# Mutations in a nanobody designed against cytochrome c553

The site on cytochrome c553 from Pseudomonadota posed a problem of mixed chemistry. Its helices and loops presented nonpolar and aromatic side chains among polar and charged ones, so a binder had to cover hydrophobic surface while supplying partners for the polar groups it shielded from water.

Target sequence: MRVLAAAVLSLLLASAAAQAQDQAMAERLKPCAACHGEGGHSRDEVYYPSIAGKPQGYLQQQLRNFREGRRHNTVMAELLAPLSDDYLRAIAAYYAQQPPTLAAREPVADAALLARGAKLVREGDAARQLPACSRCHGGQLAGVQPAIPSLAGLGRDYLSAQLGAWRSGVRQALAPDCMAQIARKLDEAEINALSAYIAALPVNAQTRPAEHPDGKLPLDCGSVP

Starting nanobody (VHH, 119 residues): QVKLQESGGGLVQPGESLTLSCAVSVRITRIDTLGWYRQAPGKQREMVASILPNDYEIYLDSVKGRFTVSRDNTKNTVKLQMNSLKPEDTAIYYCNAIIQLPYDNEQYWGQGTQVTVSS

In silico complex, binder last:
Amino acid sequence: MRVLAAAVLSLLLASAAAQAQDQAMAERLKPCAACHGEGGHSRDEVYYPSIAGKPQGYLQQQLRNFREGRRHNTVMAELLAPLSDDYLRAIAAYYAQQPPTLAAREPVADAALLARGAKLVREGDAARQLPACSRCHGGQLAGVQPAIPSLAGLGRDYLSAQLGAWRSGVRQALAPDCMAQIARKLDEAEINALSAYIAALPVNAQTRPAEHPDGKLPLDCGSVP
Amino acid sequence: QVKLQESGGGLVQPGESLTLSCAVSVRITRIDTLGWYRQAPGKQREMVASILPNDYEIYLDSVKGRFTVSRDNTKNTVKLQMNSLKPEDTAIYYCNAIIQLPYDNEQYWGQGTQVTVSS
């Protein structure tokens, strides 16, 4: 009885310490939650993307991109400027462990737009050397560990804005910048179709990034180890 | 199109207080982030205090506990209460407003107000 009672007490103390650590990290991350929502679950996907459940390598690279000026946003850059690489890693780890932001499948009234987006996602365009989006981002666009983000359920205008920013060079990533290469091959109609299709994809409680790519990636990407 | 006008700067001795005020030409409820930056001679501009969405306040570590940022939606002003001033707080202080857009943000600055803390 004394050995069993000591083991139960040790487990109860470990649970309380873990709960206190999670609460302390949530308090430190309140500046992030002011825009991205508690646990990285945005209340306004047009302006502030959900960051919950994305691969840690992706999140860590975005934090560095904002801090170092490859990706532009004044508030993100100012919040991140004084932070160490180790602390950026801790932020990224915290959000990567959060459950994904749920998204129901949305009906798309424009079936032709949806079909055009779906075709680009699944097939790309071999004549332009445009790989299928699913070759990197996974078959359900749920992302791929360690560094390829989920796209499913992100806001339509946010997706259009990011593709446009890469296309124009306002958004950059570590060389070779795969998404810049992709975005520069897309026209406005294709960005519209991709954004509409991808934003309509569902995310449920079991949606997770794939553990590794399904084969060799079609591009050499500086952001993917 | 957003105009910001600071006031309240001046010369003070260490340990004294100042209140900076910033008049904003549009309703501040339409602005996502309001705050104060400073630039000392020969240094880069740094964020001092900001009000984020949901009224969450952030501060530069060296001013925490001494400075308080606030806004008055009725008067359309942003204030910085600066207590226990030190010579290292000497700088031009700028009011800043940020409106978030889907792809970036729009940032607006005041002309700045000088704060000098004698050594």

All structures and binding outcomes here were computed, and none was measured in an assay. Numbering is sequential along each chain and follows no antibody scheme. Each candidate carried script-chosen mutations in the binder and was compared with the parent sequence, the best design up to that point.

(1) Q100->M had a negative predicted binding outlook. In CDR3, Q100 had rested against target Y47 and Y48 and hydrogen-bonded to target N73. Methionine has similar reach but lacks the amide, which may have mattered in this parent sequence. The candidate could not be placed reliably on the target and was dropped.

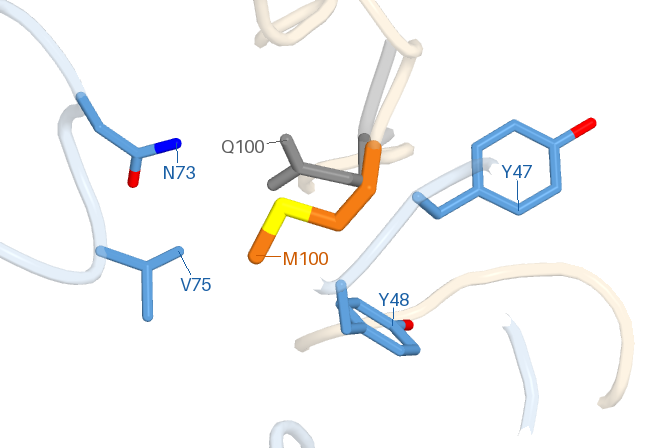
Q100->M near target Y47, Y48 and N73, with the old side chain in gray, the new one in orange and target residues in blue. These views use one predicted model apiece and draw its polar contacts as dashes; the description keeps to bonds found in a majority of the models.

(2) For L52->I + N105->R, the computed binding outcome against the parent sequence was a loss. L52 in CDR2 had covered target P31 and A34, while N105 in CDR3 had hydrogen-bonded to target N73 and T74. No dependable complex emerged, and either the altered branching at 52 or the long cation at 105 could have been responsible.

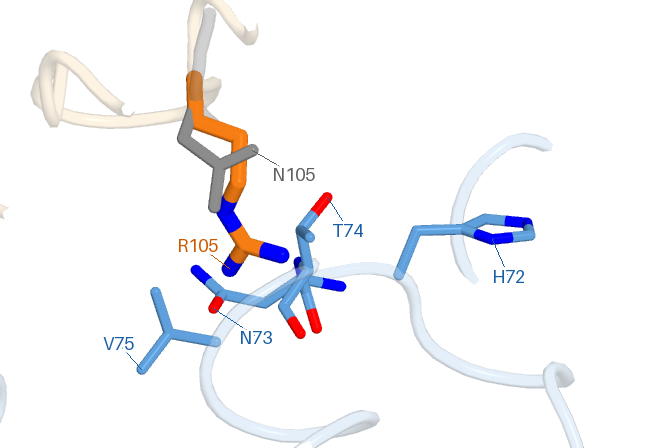
N105->R, laid onto the earlier design's pose, beside target H72, N73, T74 and V75.

(3) N105->D was predicted to gain affinity. The asparagine's hydrogen bonds to target N73 and T74 gave way to a focus on T74, where aspartate packed and bonded to both side chain and backbone. A carboxylate probably suited the hydrogen-bond donors at the start of this target helix. The mutation was carried forward.

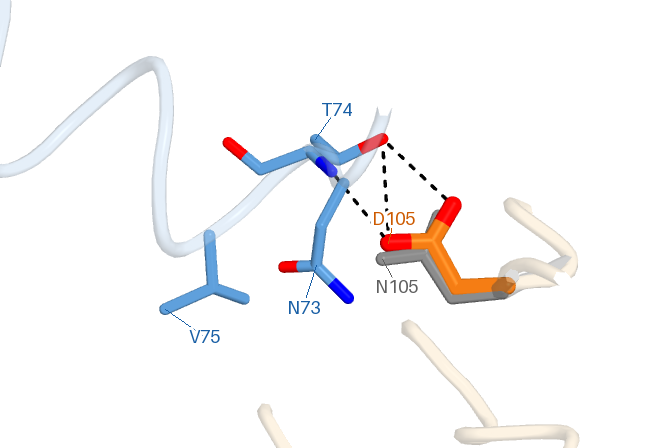
N105->D with target N73, T74 and V75.

(4) D104->I + D105->Y had a strongly negative modelled binding outlook. Binder D104 had only grazed target H72 and N73, whereas D105 had held the hydrogen bonds to target T74. The new binding geometry was uncertain. Losing those bonds was a plausible cause, although the effects of removing two CDR3 charges could not be separated.

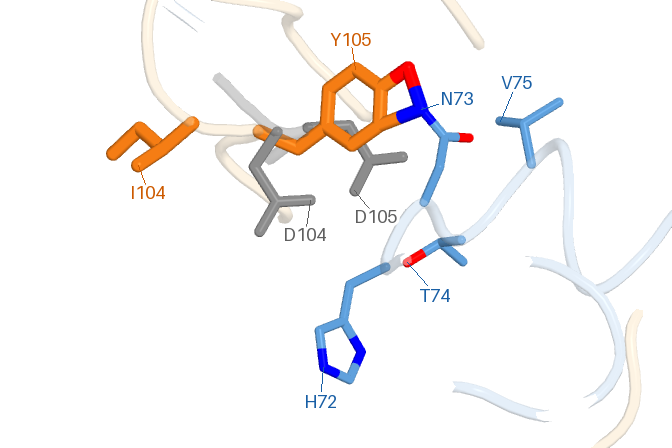
D104->I + D105->Y with target H72, N73, T74 and V75.

(5) For Q107->R, the predicted binding outcome relative to the parent sequence was a gain. This CDR3 position exchanged a hydrogen bond and packing at target T74 for a salt bridge to target E78, and binder D105 added contact with target N73. Arginine's length and charge apparently suited the acid one helical turn beyond T74. R107 was retained.

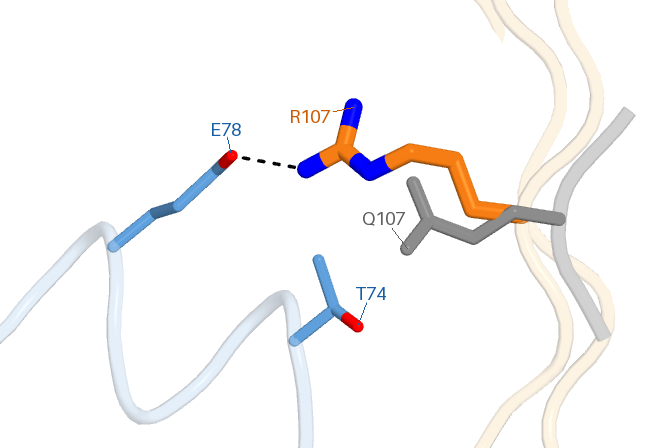
Q107->R with target T74 and E78.

(6) L101->H + Y103->T was predicted to cause a large loss of affinity. In CDR3, L101 had made marginal contact with target Y47, and Y103 had lain against target A161. Both replacements reduced the loop's nonpolar surface, a possible explanation, but there was no trustworthy model of the complex to support it.

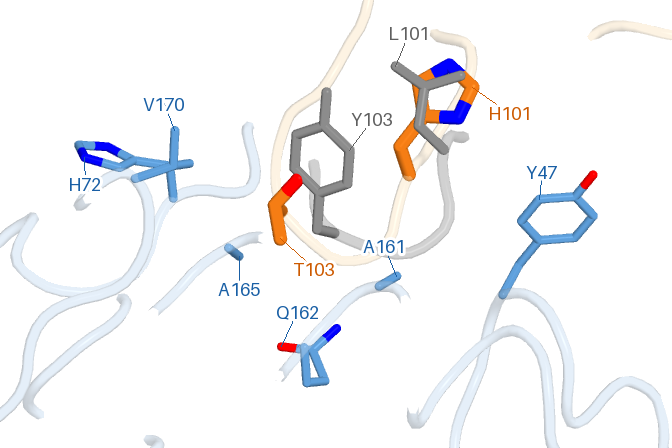
L101->H + Y103->T, laid onto the earlier design's pose, near target Y47, H72 and A161.

(7) I98->F + L101->E had a sharply negative computed binding outlook. I98 in CDR3 had met target V75, while L101 had skimmed target Y47. The candidate found no convincing orientation. A ring may have crowded the valine, or the new charge may have been poorly accommodated beside the tyrosine.

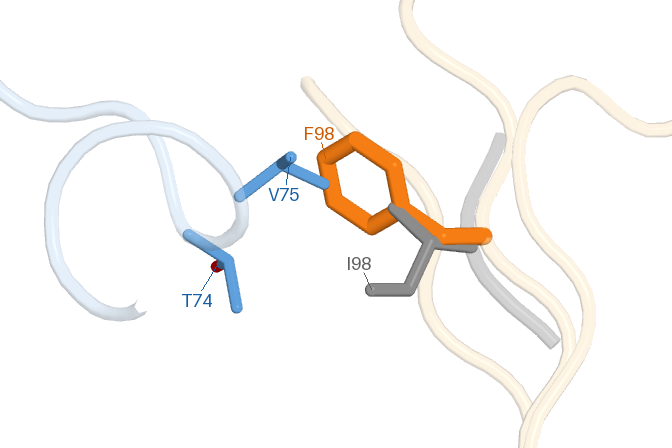
I98->F with target T74 and V75.

(8) For Y103->W + D104->Y, the modelled binding outcome was a loss against the parent sequence. Tryptophan extended the contact at target A161 to S160 and G164, while position 104 gave up its faint contact with target H72. Broader packing thus did not ensure a better design, and the contacts left the decline unexplained.

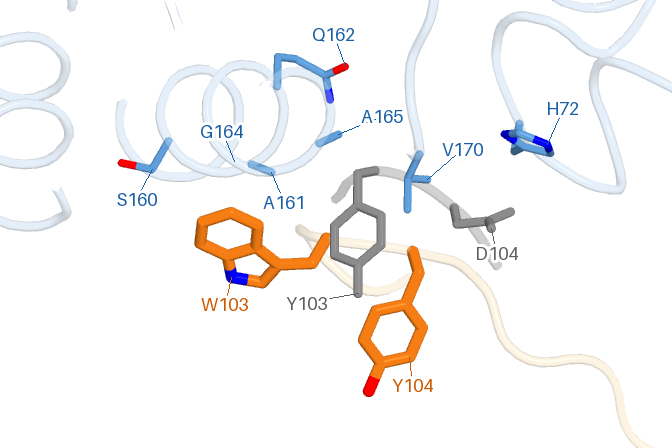
Y103->W + D104->Y near target H72, S160, A161 and G164.

(9) Y103->F + D104->E was predicted to lose affinity. Phenylalanine still lay against target A161, and glutamate, unlike the aspartate that had brushed target H72, found no lasting partner. Removing a hydroxyl and lengthening an acid changed the contacts too little to reveal a cause.

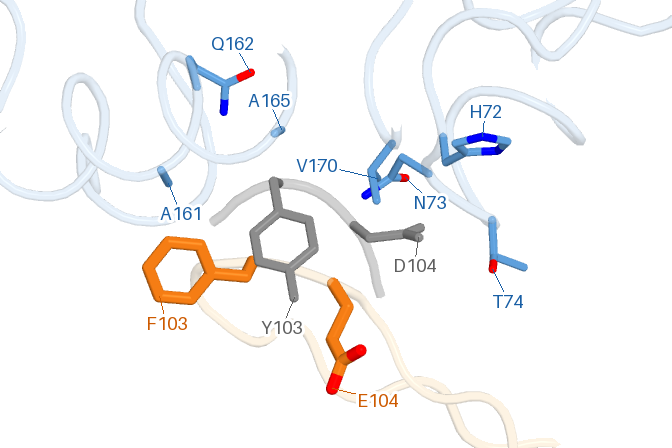
Y103->F + D104->E near target H72, N73 and A161.

(10) D105->I had a strongly negative predicted binding outlook. In the parent sequence, D105 packed against target N73 and T74 and hydrogen-bonded to the T74 side chain and the backbone of T74 and V75. An isoleucine side chain can form none of those bonds, which probably explained why no reliable complex was obtained.

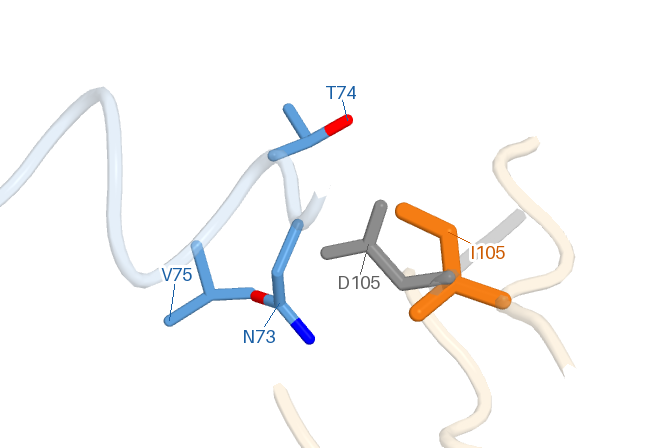
D105->I with target N73, T74 and V75.

(11) For I98->L, the computed binding outcome was a large loss relative to the parent sequence. I98 had packed against target V75, and the leucine candidate could not be positioned with confidence. Since the two side chains are isomers, the result suggested that shape mattered, either for that contact or for supporting CDR3.

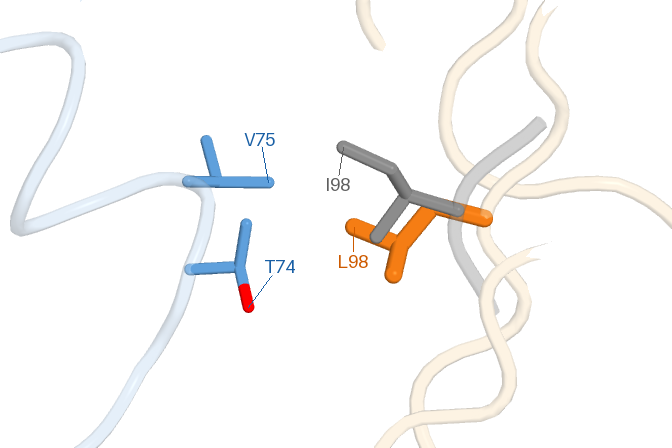
I98->L with target T74 and V75.

(12) P53->W was predicted to reduce affinity greatly. P53 in CDR2 had sat against target C35, and its replacement left the binding mode unresolved. Tryptophan may have been too bulky there, or the loop may have depended on proline's restricted backbone.

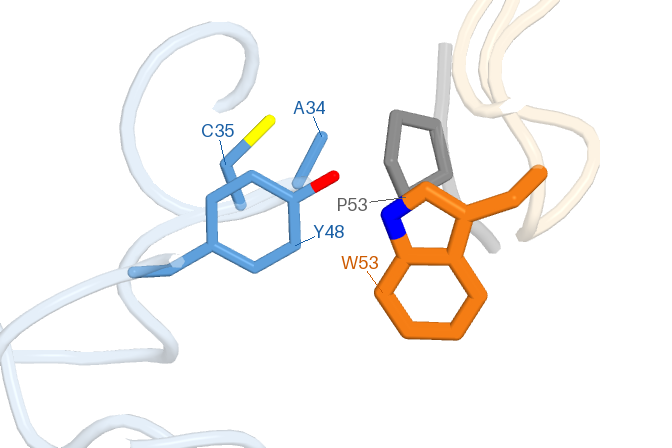
P53->W, laid onto the earlier design's pose, near target A34, C35 and Y48.

(13) L52->F + L101->S had a very unfavorable modelled binding outlook. L52 had fitted against target P31 and A34, and L101 had scarcely reached target Y47. Without a credible structure, crowding at 52 could not be distinguished from a CDR3 disturbed by the small, polar serine.

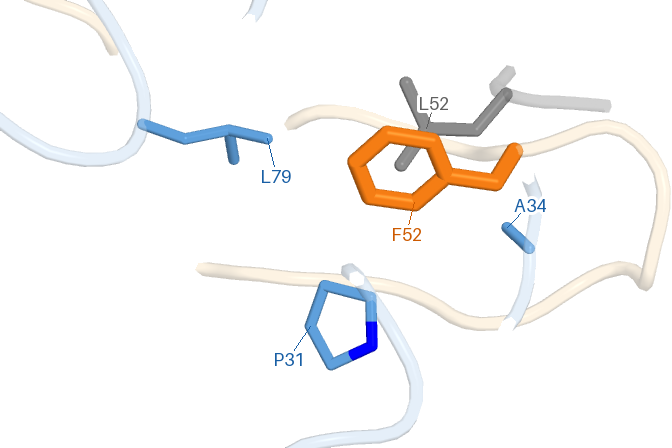
L52->F with target P31, A34 and L79.

(14) For E57->T + Q100->M, the predicted binding outcome against the parent sequence was a large loss. E57 in CDR2 had no persistent target contact, while Q100 had engaged target Y47, Y48 and N73. The candidate's placement was again uncertain. Q100->M alone had been unfavorable in an earlier parent sequence, but E57->T could also have contributed.

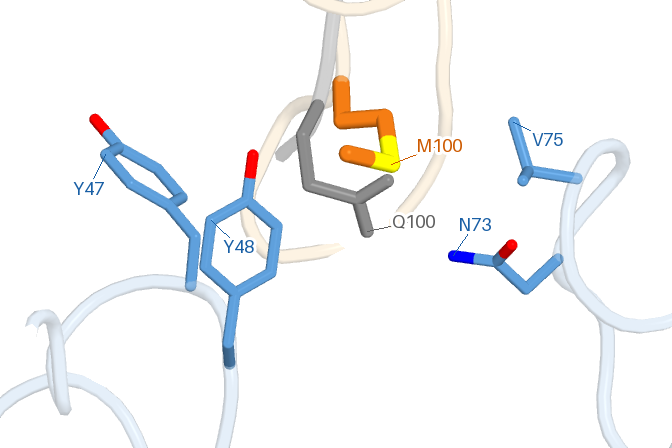
Q100->M with target Y47, Y48, N73 and V75.

(15) D105->E was predicted to cause a large loss of affinity. Glutamate kept the bonds and packing at target T74 but lost the backbone bond to target V75 and the contact with target N73. Binder I98 also came away from V75. With the charge unchanged, the extra methylene had probably spoiled a close fit.

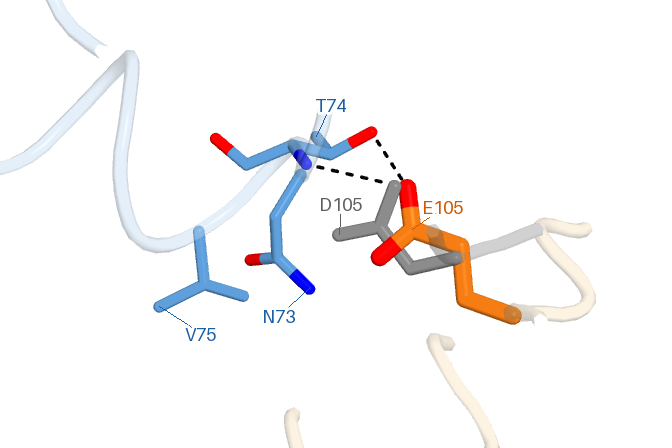
D105->E with target N73, T74 and V75.

(16) I31->H + I58->R had a positive computed binding outlook. In CDR1, I31 had lacked a stable partner, whereas histidine met target Y47 and hydrogen-bonded to target Y48. In CDR2, I58 had only grazed target L79, whereas arginine packed against it and formed a salt bridge with target E78. Elsewhere, binder R30 gained a salt bridge to target D44, and binder N54 and D104 gained hydrogen bonds to the target's A34 backbone and H72, respectively. Binder D32 and Q100 lost their respective bonds to target Y48 and N73, and binder L52 left target A34. Engaging two underused positions may have outweighed these losses, though neither mutation could be credited alone. Both were carried forward.

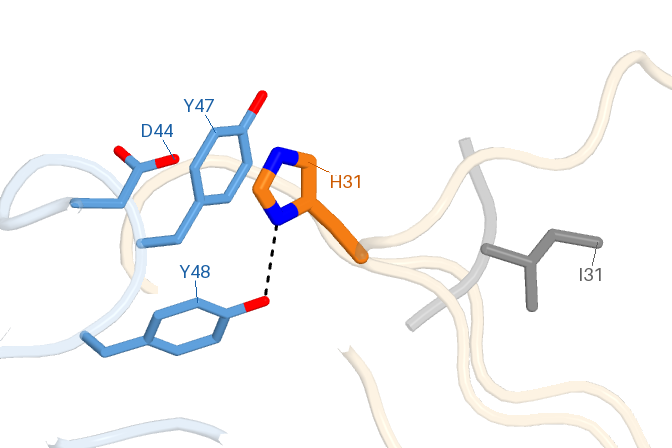
I31->H, with the old binder laid onto the new pose, near target D44, Y47 and Y48.

(17) N54->F + P102->K was predicted to gain affinity. In CDR2, position 54 traded its hydrogen bond to the target A34 backbone for packing against target C35, R43 and Y48. In CDR3, P102 had contacted target V46 and Y47, but lysine only brushed Y47. The salt bridge between binder R30 and target D44 also disappeared. The new aromatic packing plausibly compensated, although it was not tested separately. Both mutations were kept.

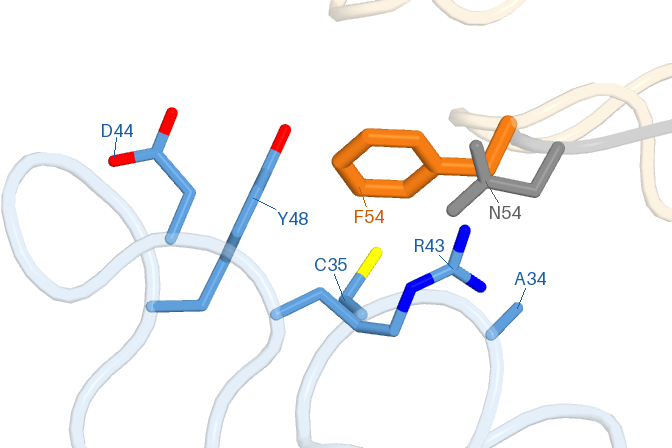
N54->F near target A34, C35, R43 and Y48.

Candidate 17 was the best design overall and ranked far above the start, with a confidently predicted interface. It carried I31->H + N54->F + I58->R + P102->K + N105->D + Q107->R.

Final sequence: QVKLQESGGGLVQPGESLTLSCAVSVRITRHDTLGWYRQAPGKQREMVASILPFDYERYLDSVKGRFTVSRDNTKNTVKLQMNSLKPEDTAIYYCNAIIQLKYDDERYWGQGTQVTVSS

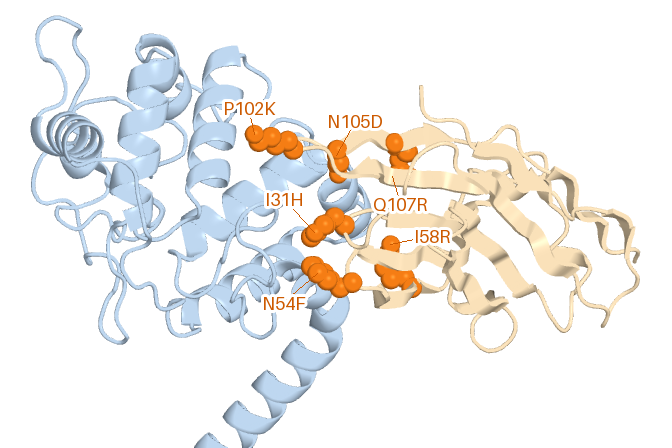
The whole final complex, with the target in pale blue, the binder in pale orange and side chains that differ from the start as orange spheres.

The predictions favored precisely placed charges along the target helix beginning at T74. Binder position 105 called for a short acid that could bond to target T74 and the V75 backbone, and position 107 for a long cation that could reach target E78. Isoleucine at binder position 98 covered target T74 and V75. Single mutations supported all three preferences. Nearby, binder framework residue Y37 hydrogen-bonded to target E78, and binder R58 packed against target L79, though its salt bridge was absent from the final model.

Elsewhere the evidence came mostly from paired mutations and final contacts. The favored CDR2 was largely hydrophobic, with L52, P53, F54 and Y56 covering the target surface around P31, A34 and C35. The target's Y47 and Y48 accepted a hydrogen-bonding ring, binder H31, with binder Q100 alongside Y47. Binder Y103 and D104 were best left in place against target A161 and H72.

The predictions argued against lengthening or removing the acid at binder position 105, moving the branch at 98, introducing methionine at 100 and replacing the proline at 53 with a bulky ring. Every pair that altered L52 or L101 also fared worse. Even conservative substitutions were costly at closely fitted positions, so the predictions favored matching side-chain length and shape as carefully as charge.